# Side-chain swaps in a minibinder against a Serratia toxin

The target was a toxin from Serratia.

Target sequence: MKQTEMPAFRLTPQAQQDLLAIRHFTIEHWGQAQSRRYLEQLREVMQHLADMPEAGKAHFHDLGEEIRSFPYASHRIYYRSRPAGITVLAILHQAMVPHRHLEQQL

Starting binder sequence: MSKLTKRDLRLALRFVEDLARDPHSPDAPPSKKAATFREAQEQFFGEEDRPKLDRLVELISAGDADEAMRLLRAMIAA

The predicted pose of the binder on its target:
Amino acid sequence: MKQTEMPAFRLTPQAQQDLLAIRHFTIEHWGQAQSRRYLEQLREVMQHLADMPEAGKAHFHDLGEEIRSFPYASHRIYYRSRPAGITVLAILHQAMVPHRHLEQQL
Amino acid sequence: MSKLTKRDLRLALRFVEDLARDPHSPDAPPSKKAATFREAQEQFFGEEDRPKLDRLVELISAGDADEAMRLLRAMIAA
């Protein structure tokens, strides 16, 4: 998936890699058509967060930067606000994420 | 809060569909799915629309994702 249109969200290299991993997993388990629909929906969610950055749950990390998260199905989107939208930092699988000590790495 | 839009309702519908199909957590309890749905959706349901959110959460918590989807489709059509 290429970002040739730039809505108000940007993806870090880690978030891009997370999307690729999600694509491979969902193709394997649901097939190409359902994988495409899921990725399109994740993109819609990221655009929605860009339009309303306060929608996600606030967290605080090292250096005092506010990071927010928003759940979608089996994943959780981690992002921070920008003056004109958001930067998506990671998209993590929920089955791997509720380990509180792992959230420290964000 | 903004008025609940059809875009918001379509996002909510897709959310329920993807929660119901989730291959990563096929045995997740309905109450956890309901809590996830509420966290994701509550800011889009203002005070006027809160009863709709509460009904959807109740249906999902009871394991009735199909009825939650039917209700969302009816709201989109209205």

All structures and outcomes described here were predicted, and none came from measurement.

## P to W at position 23

The first mutant changed P to W at position 23, where the binder's loop proline rested against target H29 and W30. The calculation strongly disfavored it, and the starting sequence remained the working design. No reliable bound arrangement emerged. Tryptophan may have been too bulky, or the loop may have needed proline's rigidity.

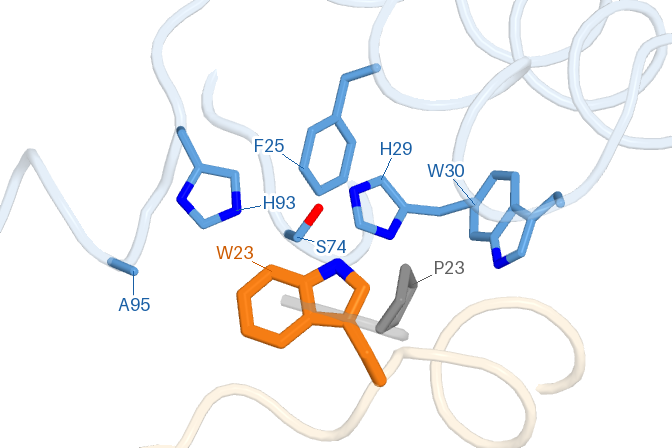
P to W at position 23, overlaid on the earlier pose, with the old side chain gray, the new one orange and target residues, including H29 and W30, blue. Here and below, any dashes link polar atoms that lie close in one sampled model; the text counts only contacts that most of the models share.

## A to D at position 40 and F to I at position 44

In the binder's second helix, A40, which touched target F70 and P71, became D, while F44, which touched target H48, became I. This mutant was heavily disfavored and was dropped. It could not be placed on the target with confidence. Burying a charge or losing an aromatic ring could each have been responsible.

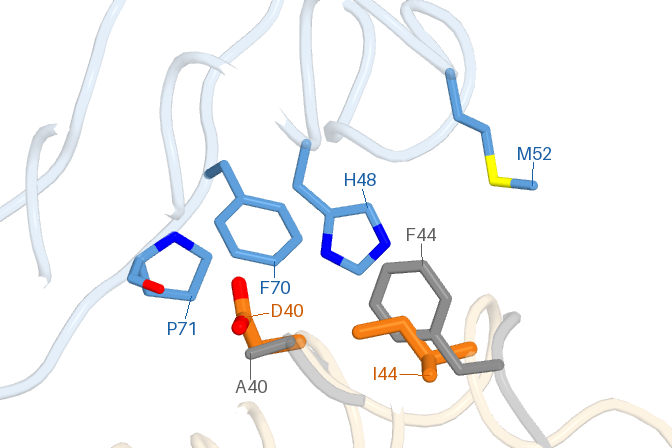
A to D at position 40 and F to I at position 44, overlaid on the earlier pose beside target H48, M52, F70 and P71.

## Q to N at position 43

Binder Q43, lying against target A55, was shortened to N. The calculation favored the swap, and it entered the working design. N43 kept the contact and added a hydrogen bond to the A55 backbone, while binder F44 also reached A55. The shorter amide probably sat better against the target's main chain.

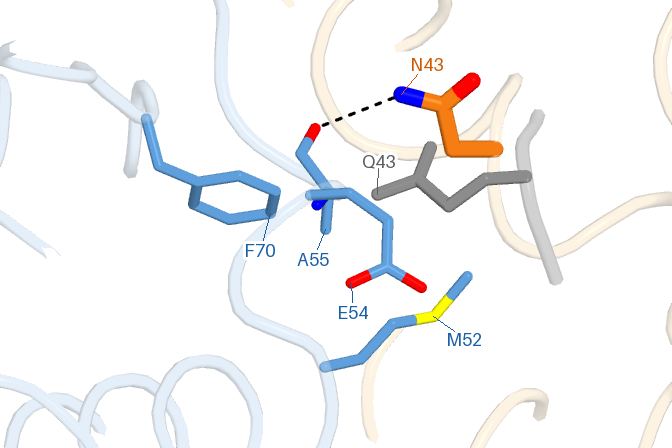
Q to N at position 43, with target M52, E54, A55 and F70.

## P to A at position 26 and E to H at position 39

Binder P26, a loop residue without lasting target contact, became A. Binder E39, which touched target P71 and formed salt bridges with K57 and R76, became H. The pair was strongly disfavored and was not kept. No dependable pose was found, which could reflect lost charge pairing, a looser loop or both.

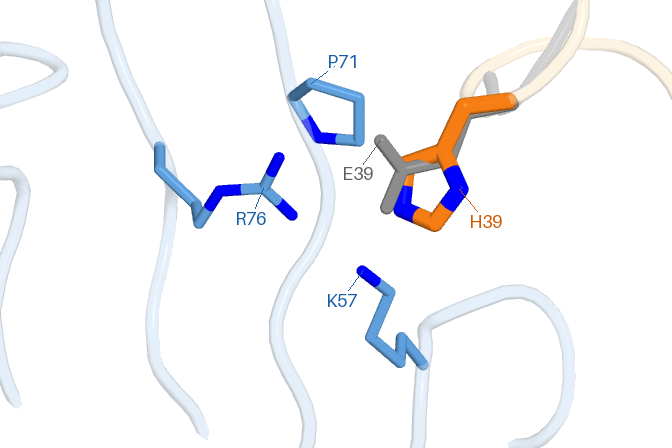
E to H at position 39, overlaid on the earlier pose beside target K57, P71 and R76.

## L to V at position 19

L19, in the binder's first helix, sat against target A73 and was replaced by V. The calculation disfavored this mutant, so leucine stayed. Valine only grazed A73, and binder F15 lost contact with target P71. Leucine's shape apparently fitted this spot more closely.

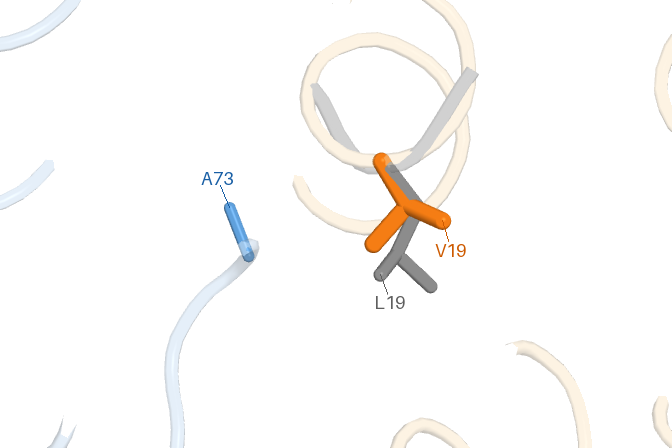
L to V at position 19, with target A73.

## Q to M at position 41

The binder's Q41, a second-helix residue with no persistent target contact, was changed to M. This swap was strongly favored by the calculation and was carried forward. Methionine made no persistent target contact either, so the interface did not explain the gain. It may have stabilized the helix or the binder's internal packing.

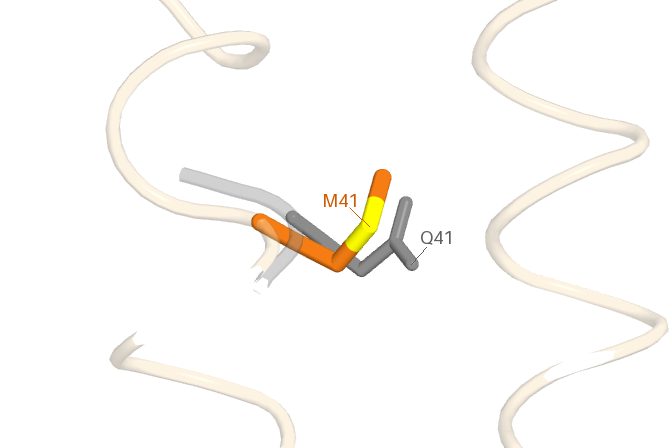
Q to M at binder position 41, with no target residue near enough to draw.

## A to Y at position 40

Binder A40, whose methyl group met target F70 and P71, was enlarged to Y. The calculation disfavored the mutant by a wide margin, and alanine was retained. Tyrosine touched target F70 and Y72, but the binder shifted. Its R7 lost target H48 and D51, and its D8 lost a hydrogen bond to H48. The ring probably needed more room than the site offered.

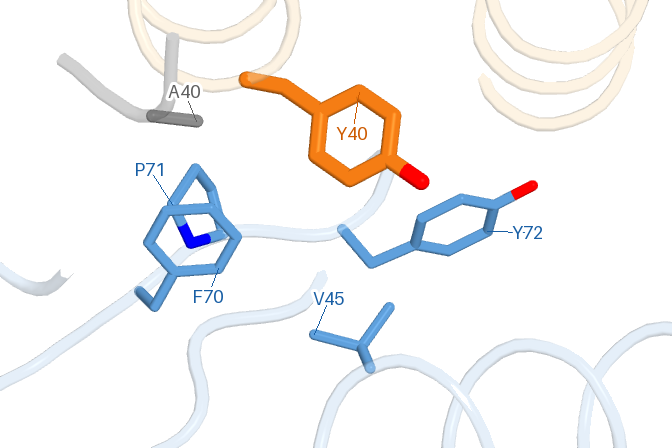
A to Y at position 40, with target V45, F70, P71 and Y72.

## F to T at position 15 and K to E at position 32

Binder F15, which lay against target P71 and Y72, became T, and binder K32, which had no regular target partner, became E. Strongly disfavored, this mutant was set aside. T15 scarcely reached Y72, although binder E39 gained a salt bridge to target K57. Lost packing was a plausible cause, but the charge reversal could also have contributed.

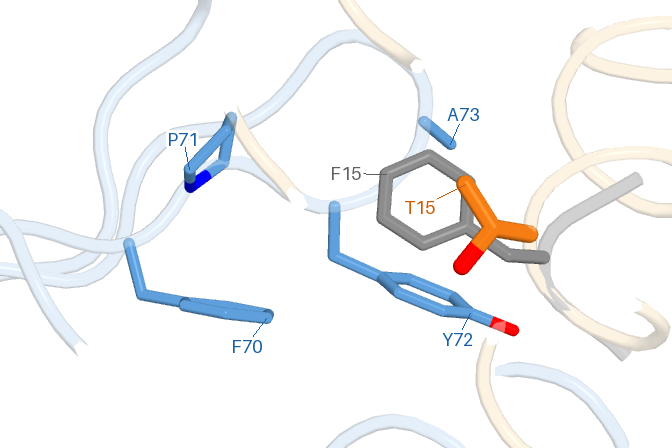
F to T at position 15, with target F70, P71, Y72 and A73.

## L to I at position 11 and D to I at position 18

Isoleucine replaced both binder L11, which touched target H48, and binder D18, which touched target Y38 and Y72 and hydrogen-bonded to the latter. The calculation heavily disfavored the pair, leaving the working design unchanged. The mutant's placement was uncertain. Losing the hydrogen bond may have mattered, as may putting beta-branched side chains into a helix.

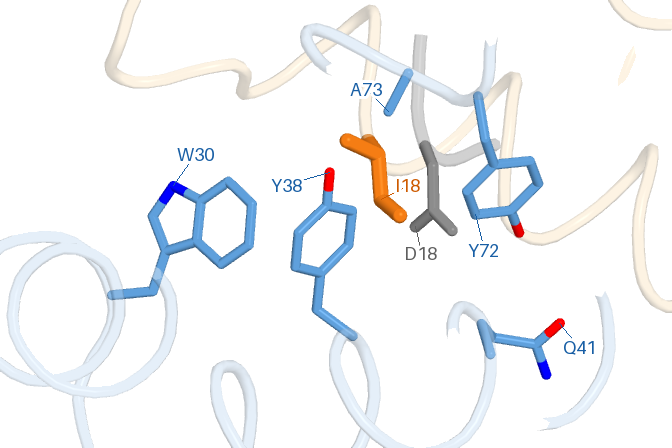
D to I at position 18, with target residues including Y38 and Y72.

## F to Q at position 15 and L to E at position 71

Binder F15, in contact with target P71 and Y72, became Q, while binder L71, a fourth-helix residue without stable target contact, became E. The calculation favored this mutant, and both swaps joined the working design. Q15 still touched target Y72 and now hydrogen-bonded to the backbone of P71 and A73. Binder M1 also gained contact with target M52, and binder R14 with target Y72. Satisfying backbone polar groups may have helped, although this mutant alone could not separate the swaps.

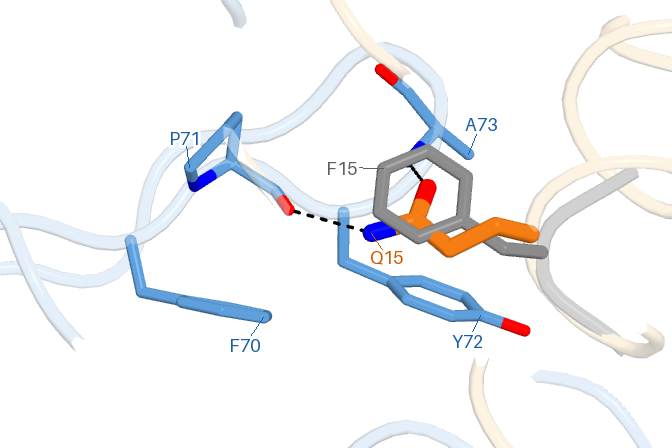
F to Q at position 15, with target F70, P71, Y72 and A73.

## A to T at position 40

Threonine was tried in place of binder A40, next to target F70 and P71. It was strongly disfavored and was not adopted. T40 kept both neighbors, but packing was lost between binder R14 and target Y72 and between binder P23 and target F25. The salt bridge from binder D18 to target R37 also disappeared. Even a little extra bulk here seemed to disturb distant parts of the interface.

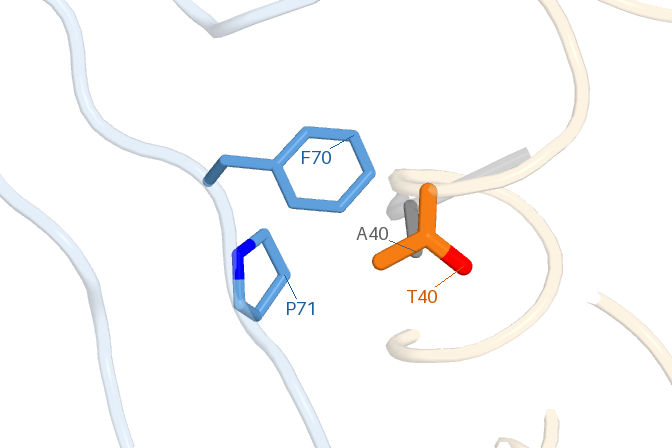
A to T at position 40, with target F70 and P71.

## R to L at position 14 and Q to V at position 15

Binder R14 became L and binder Q15 became V. R14 had touched target Q41 and Y72, with a backbone hydrogen bond to Y72, and lay near the like-charged target R37. Q15 had touched Y72 and bonded to the target backbone at P71 and A73. The calculation strongly disfavored the mutant, and neither swap was kept. No trustworthy complex was obtained. Any relief of charge repulsion was presumably outweighed by lost packing or hydrogen bonds.

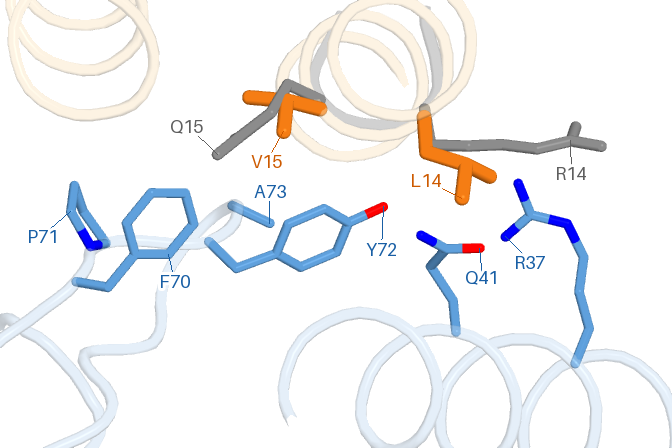
R to L at position 14 and Q to V at position 15, overlaid on the earlier pose beside target R37, Q41, P71, Y72 and A73.

## F to V at position 44

Binder F44, which by now spanned target H48, M52, A55 and F70, was reduced to V. The swap was disfavored, so phenylalanine remained. Valine merely brushed H48 and M52. Binder N43 gained packing against target A55, but binder M1 lost its packing against target M52, as did binder L11 and R14 against target Y72. Valine was probably too small to cover this largely nonpolar patch.

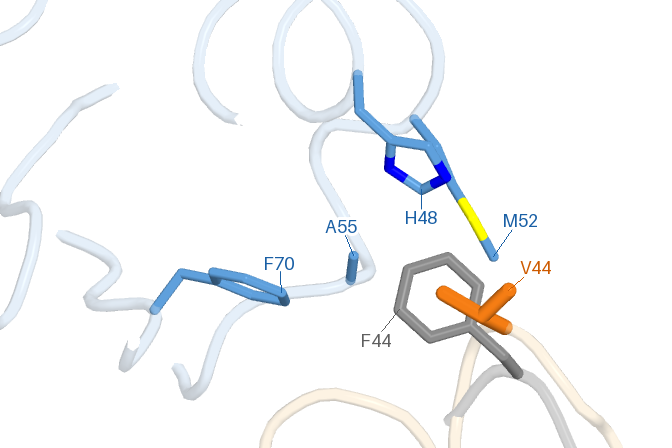
F to V at position 44, with target H48, M52, A55 and F70.

## A to M at position 40

This mutant put flexible methionine in place of binder A40, beside target F70 and P71. The calculation disfavored it heavily, and the working design stood. M40 kept those contacts and reached target Y72, but binder M1 parted from target M52, and binder R7 from target H48 and D51. Together with the tyrosine and threonine results, this suggested that the helix needed a very small residue to sit properly.

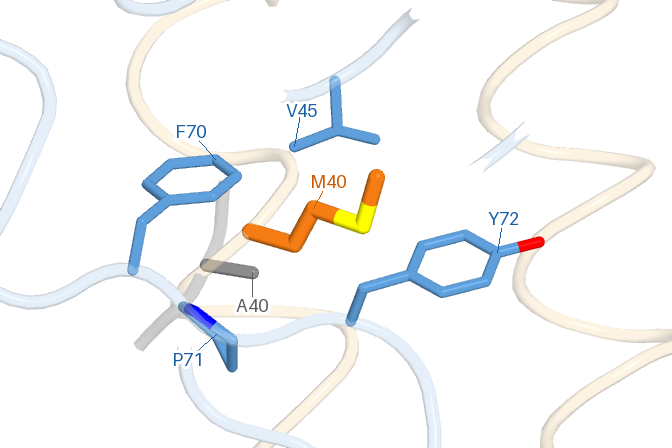
A to M at position 40, with target V45, F70, P71 and Y72.

## D to H at position 22 and H to Q at position 24

In the binder's loop, D22, which touched and hydrogen-bonded to target S74, became H, and H24, which leaned on target F25 and H93, became Q. The calculation neither favored nor disfavored the pair, and it was not carried forward. H22 made only faint contact with target Q34, as did Q24 with target F25, S74, H75 and H93. Binder R14 gained a hydrogen bond to target Q41, while binder M1 and P23 lost target M52 and F25, respectively. The original contacts at 22 and 24 appeared dispensable, or their loss was offset.

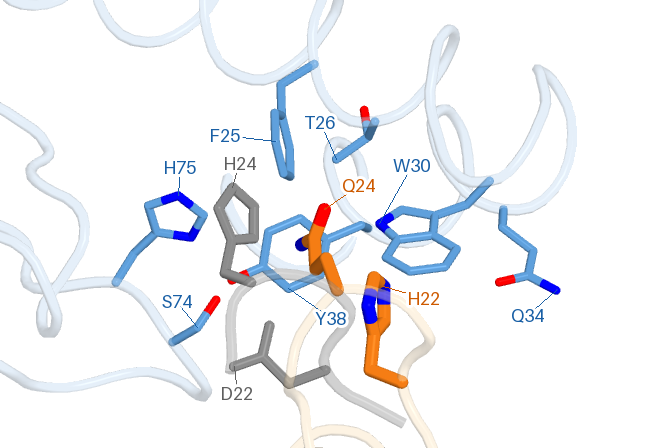
D to H at position 22 and H to Q at position 24, with target residues including F25, Q34, S74 and H75.

## E to D at position 17 and D to V at position 18

Binder E17, which just reached target R37, became D. Binder D18 became V, having formed a salt bridge with target R37, touched Y38 and Y72, and hydrogen-bonded to Y72. The mutant was strongly disfavored and was discarded. D17 held no lasting contact, while V18 lay against target Y38, Y72 and A73 without polar bonds. Binder D22, H24 and N43 gained contacts, but binder L11 left target Y72, and hydrogen bonds from binder R14 to target Y72 and from binder Q15 to target A73 were lost. Nonpolar packing probably could not replace the carboxylate at 18, though the neighboring swap may have shared the blame.

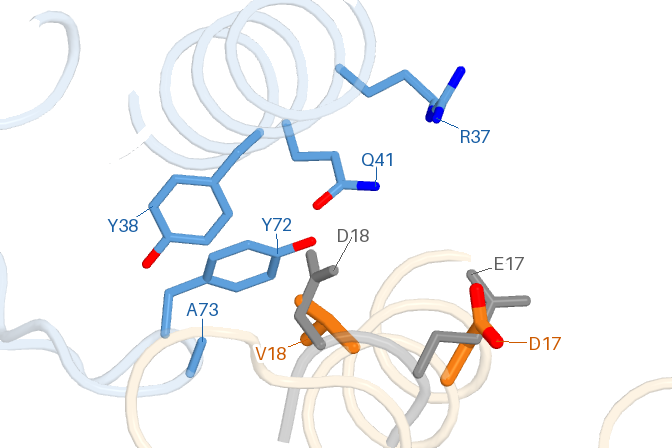
E to D at position 17 and D to V at position 18, with target R37, Y38, Q41, Y72 and A73.

## Q to F at position 15

Binder Q15, which touched target Y72 and bonded to the backbone of P71 and A73, was returned to F, with binder E71 left in place. The calculation disfavored the reversal, and glutamine stayed. F15 rested on target P71 and Y72 without those hydrogen bonds, and binder M1, L11 and R14 lost packing contacts. This comparison isolated a preference for glutamine over phenylalanine, most likely because an amide can pair with the target backbone.

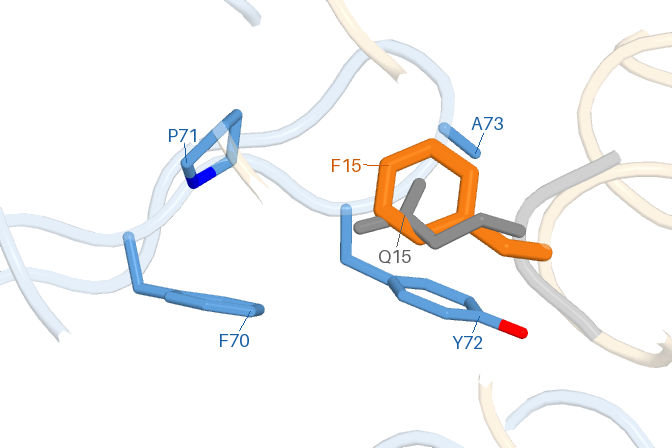
Q to F at position 15, with target F70, P71, Y72 and A73.

## Q to M at position 15 and D to A at position 18

Binder Q15, bonded to the target backbone on either side of Y72, became M, and binder D18, engaged with target R37, Y38 and Y72, became A. This combination was disfavored by a large margin and was left behind. M15 touched target F70 and Y72, and A18 touched only Y72, while binder L11 and R14 also lost contacts. Removing polar bonds was the likely cost, but it could not be divided between the swaps.

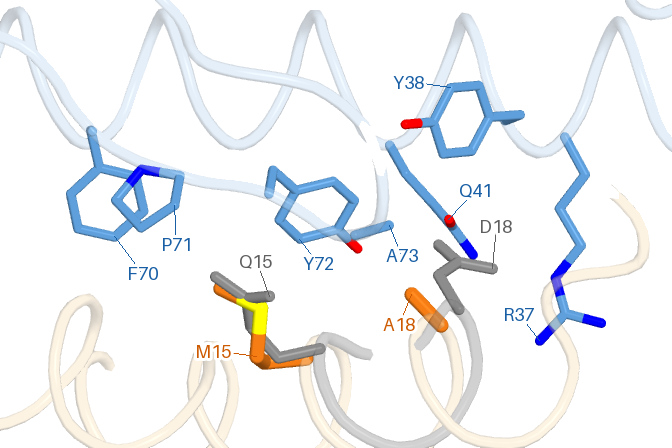
Q to M at position 15 and D to A at position 18, with target residues including R37, Y38, F70 and Y72.

## L to F at position 19

Binder L19, against target A73, was exchanged for F. The calculation disfavored the swap, and leucine was kept. F19 still met A73, but binder D22, P23 and H24 lost packing against target S74, F25 and H93, respectively. The ring may have displaced the adjoining loop, whereas valine had seemed too short.

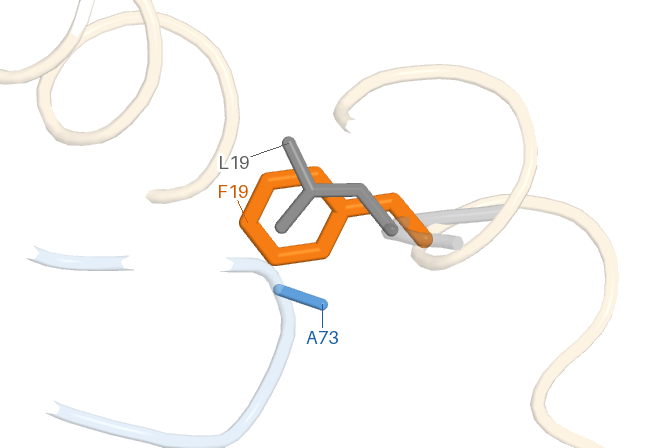
L to F at position 19, with target A73.

## The retained swaps and the target's preferences

The best design carried Q to N at position 43, Q to M at position 41, F to Q at position 15 and L to E at position 71. The calculation strongly favored it over the start, and its interface was predicted with confidence.

Final binder sequence: MSKLTKRDLRLALRQVEDLARDPHSPDAPPSKKAATFREAMENFFGEEDRPKLDRLVELISAGDADEAMRELRAMIAA

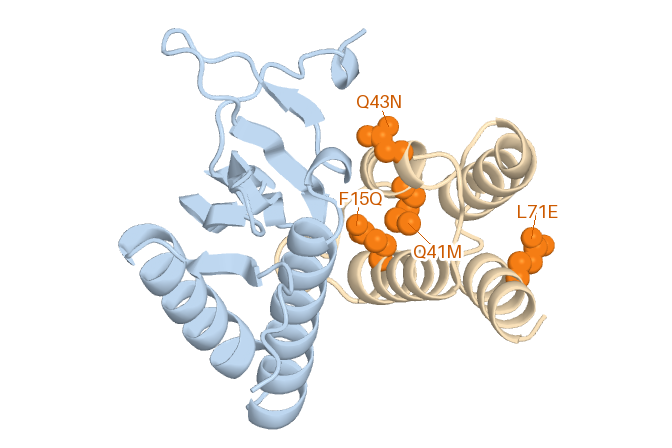
The whole final complex, with the target pale blue, the binder pale orange and side chains that differ from the start as orange spheres.

The predictions favored a binder that met the target stretch from F70 to A73 with both close packing and hydrogen bonds. On the binder's first helix, this meant glutamine at 15 for the target backbone and a medium-sized leucine at 19. Aspartate at 18, pairing with target R37 and Y72, also appeared important, although it was changed only alongside other residues. Binder R7, D8 and L11 met target H48 and binder R14 met target Y72, but none was tested alone.

On the second helix, the predictions favored a small alanine at 40, a short amide at 43 for the backbone of target A55, and a broad aromatic ring at 44. Methionine at 41 was strongly favored without steady target contact. An acid at 39 facing target R76 probably helped, while the separate effect of binder E71 remained unknown. In the loop, proline was preferred to tryptophan at 23, whereas 22 and 24 tolerated the paired change tried.

By these predictions, the changes to avoid were added bulk at binder positions 40 and 23, a smaller side chain at 44, a shorter or bulkier one at 19, and the loss of polar groups at 15 and 18.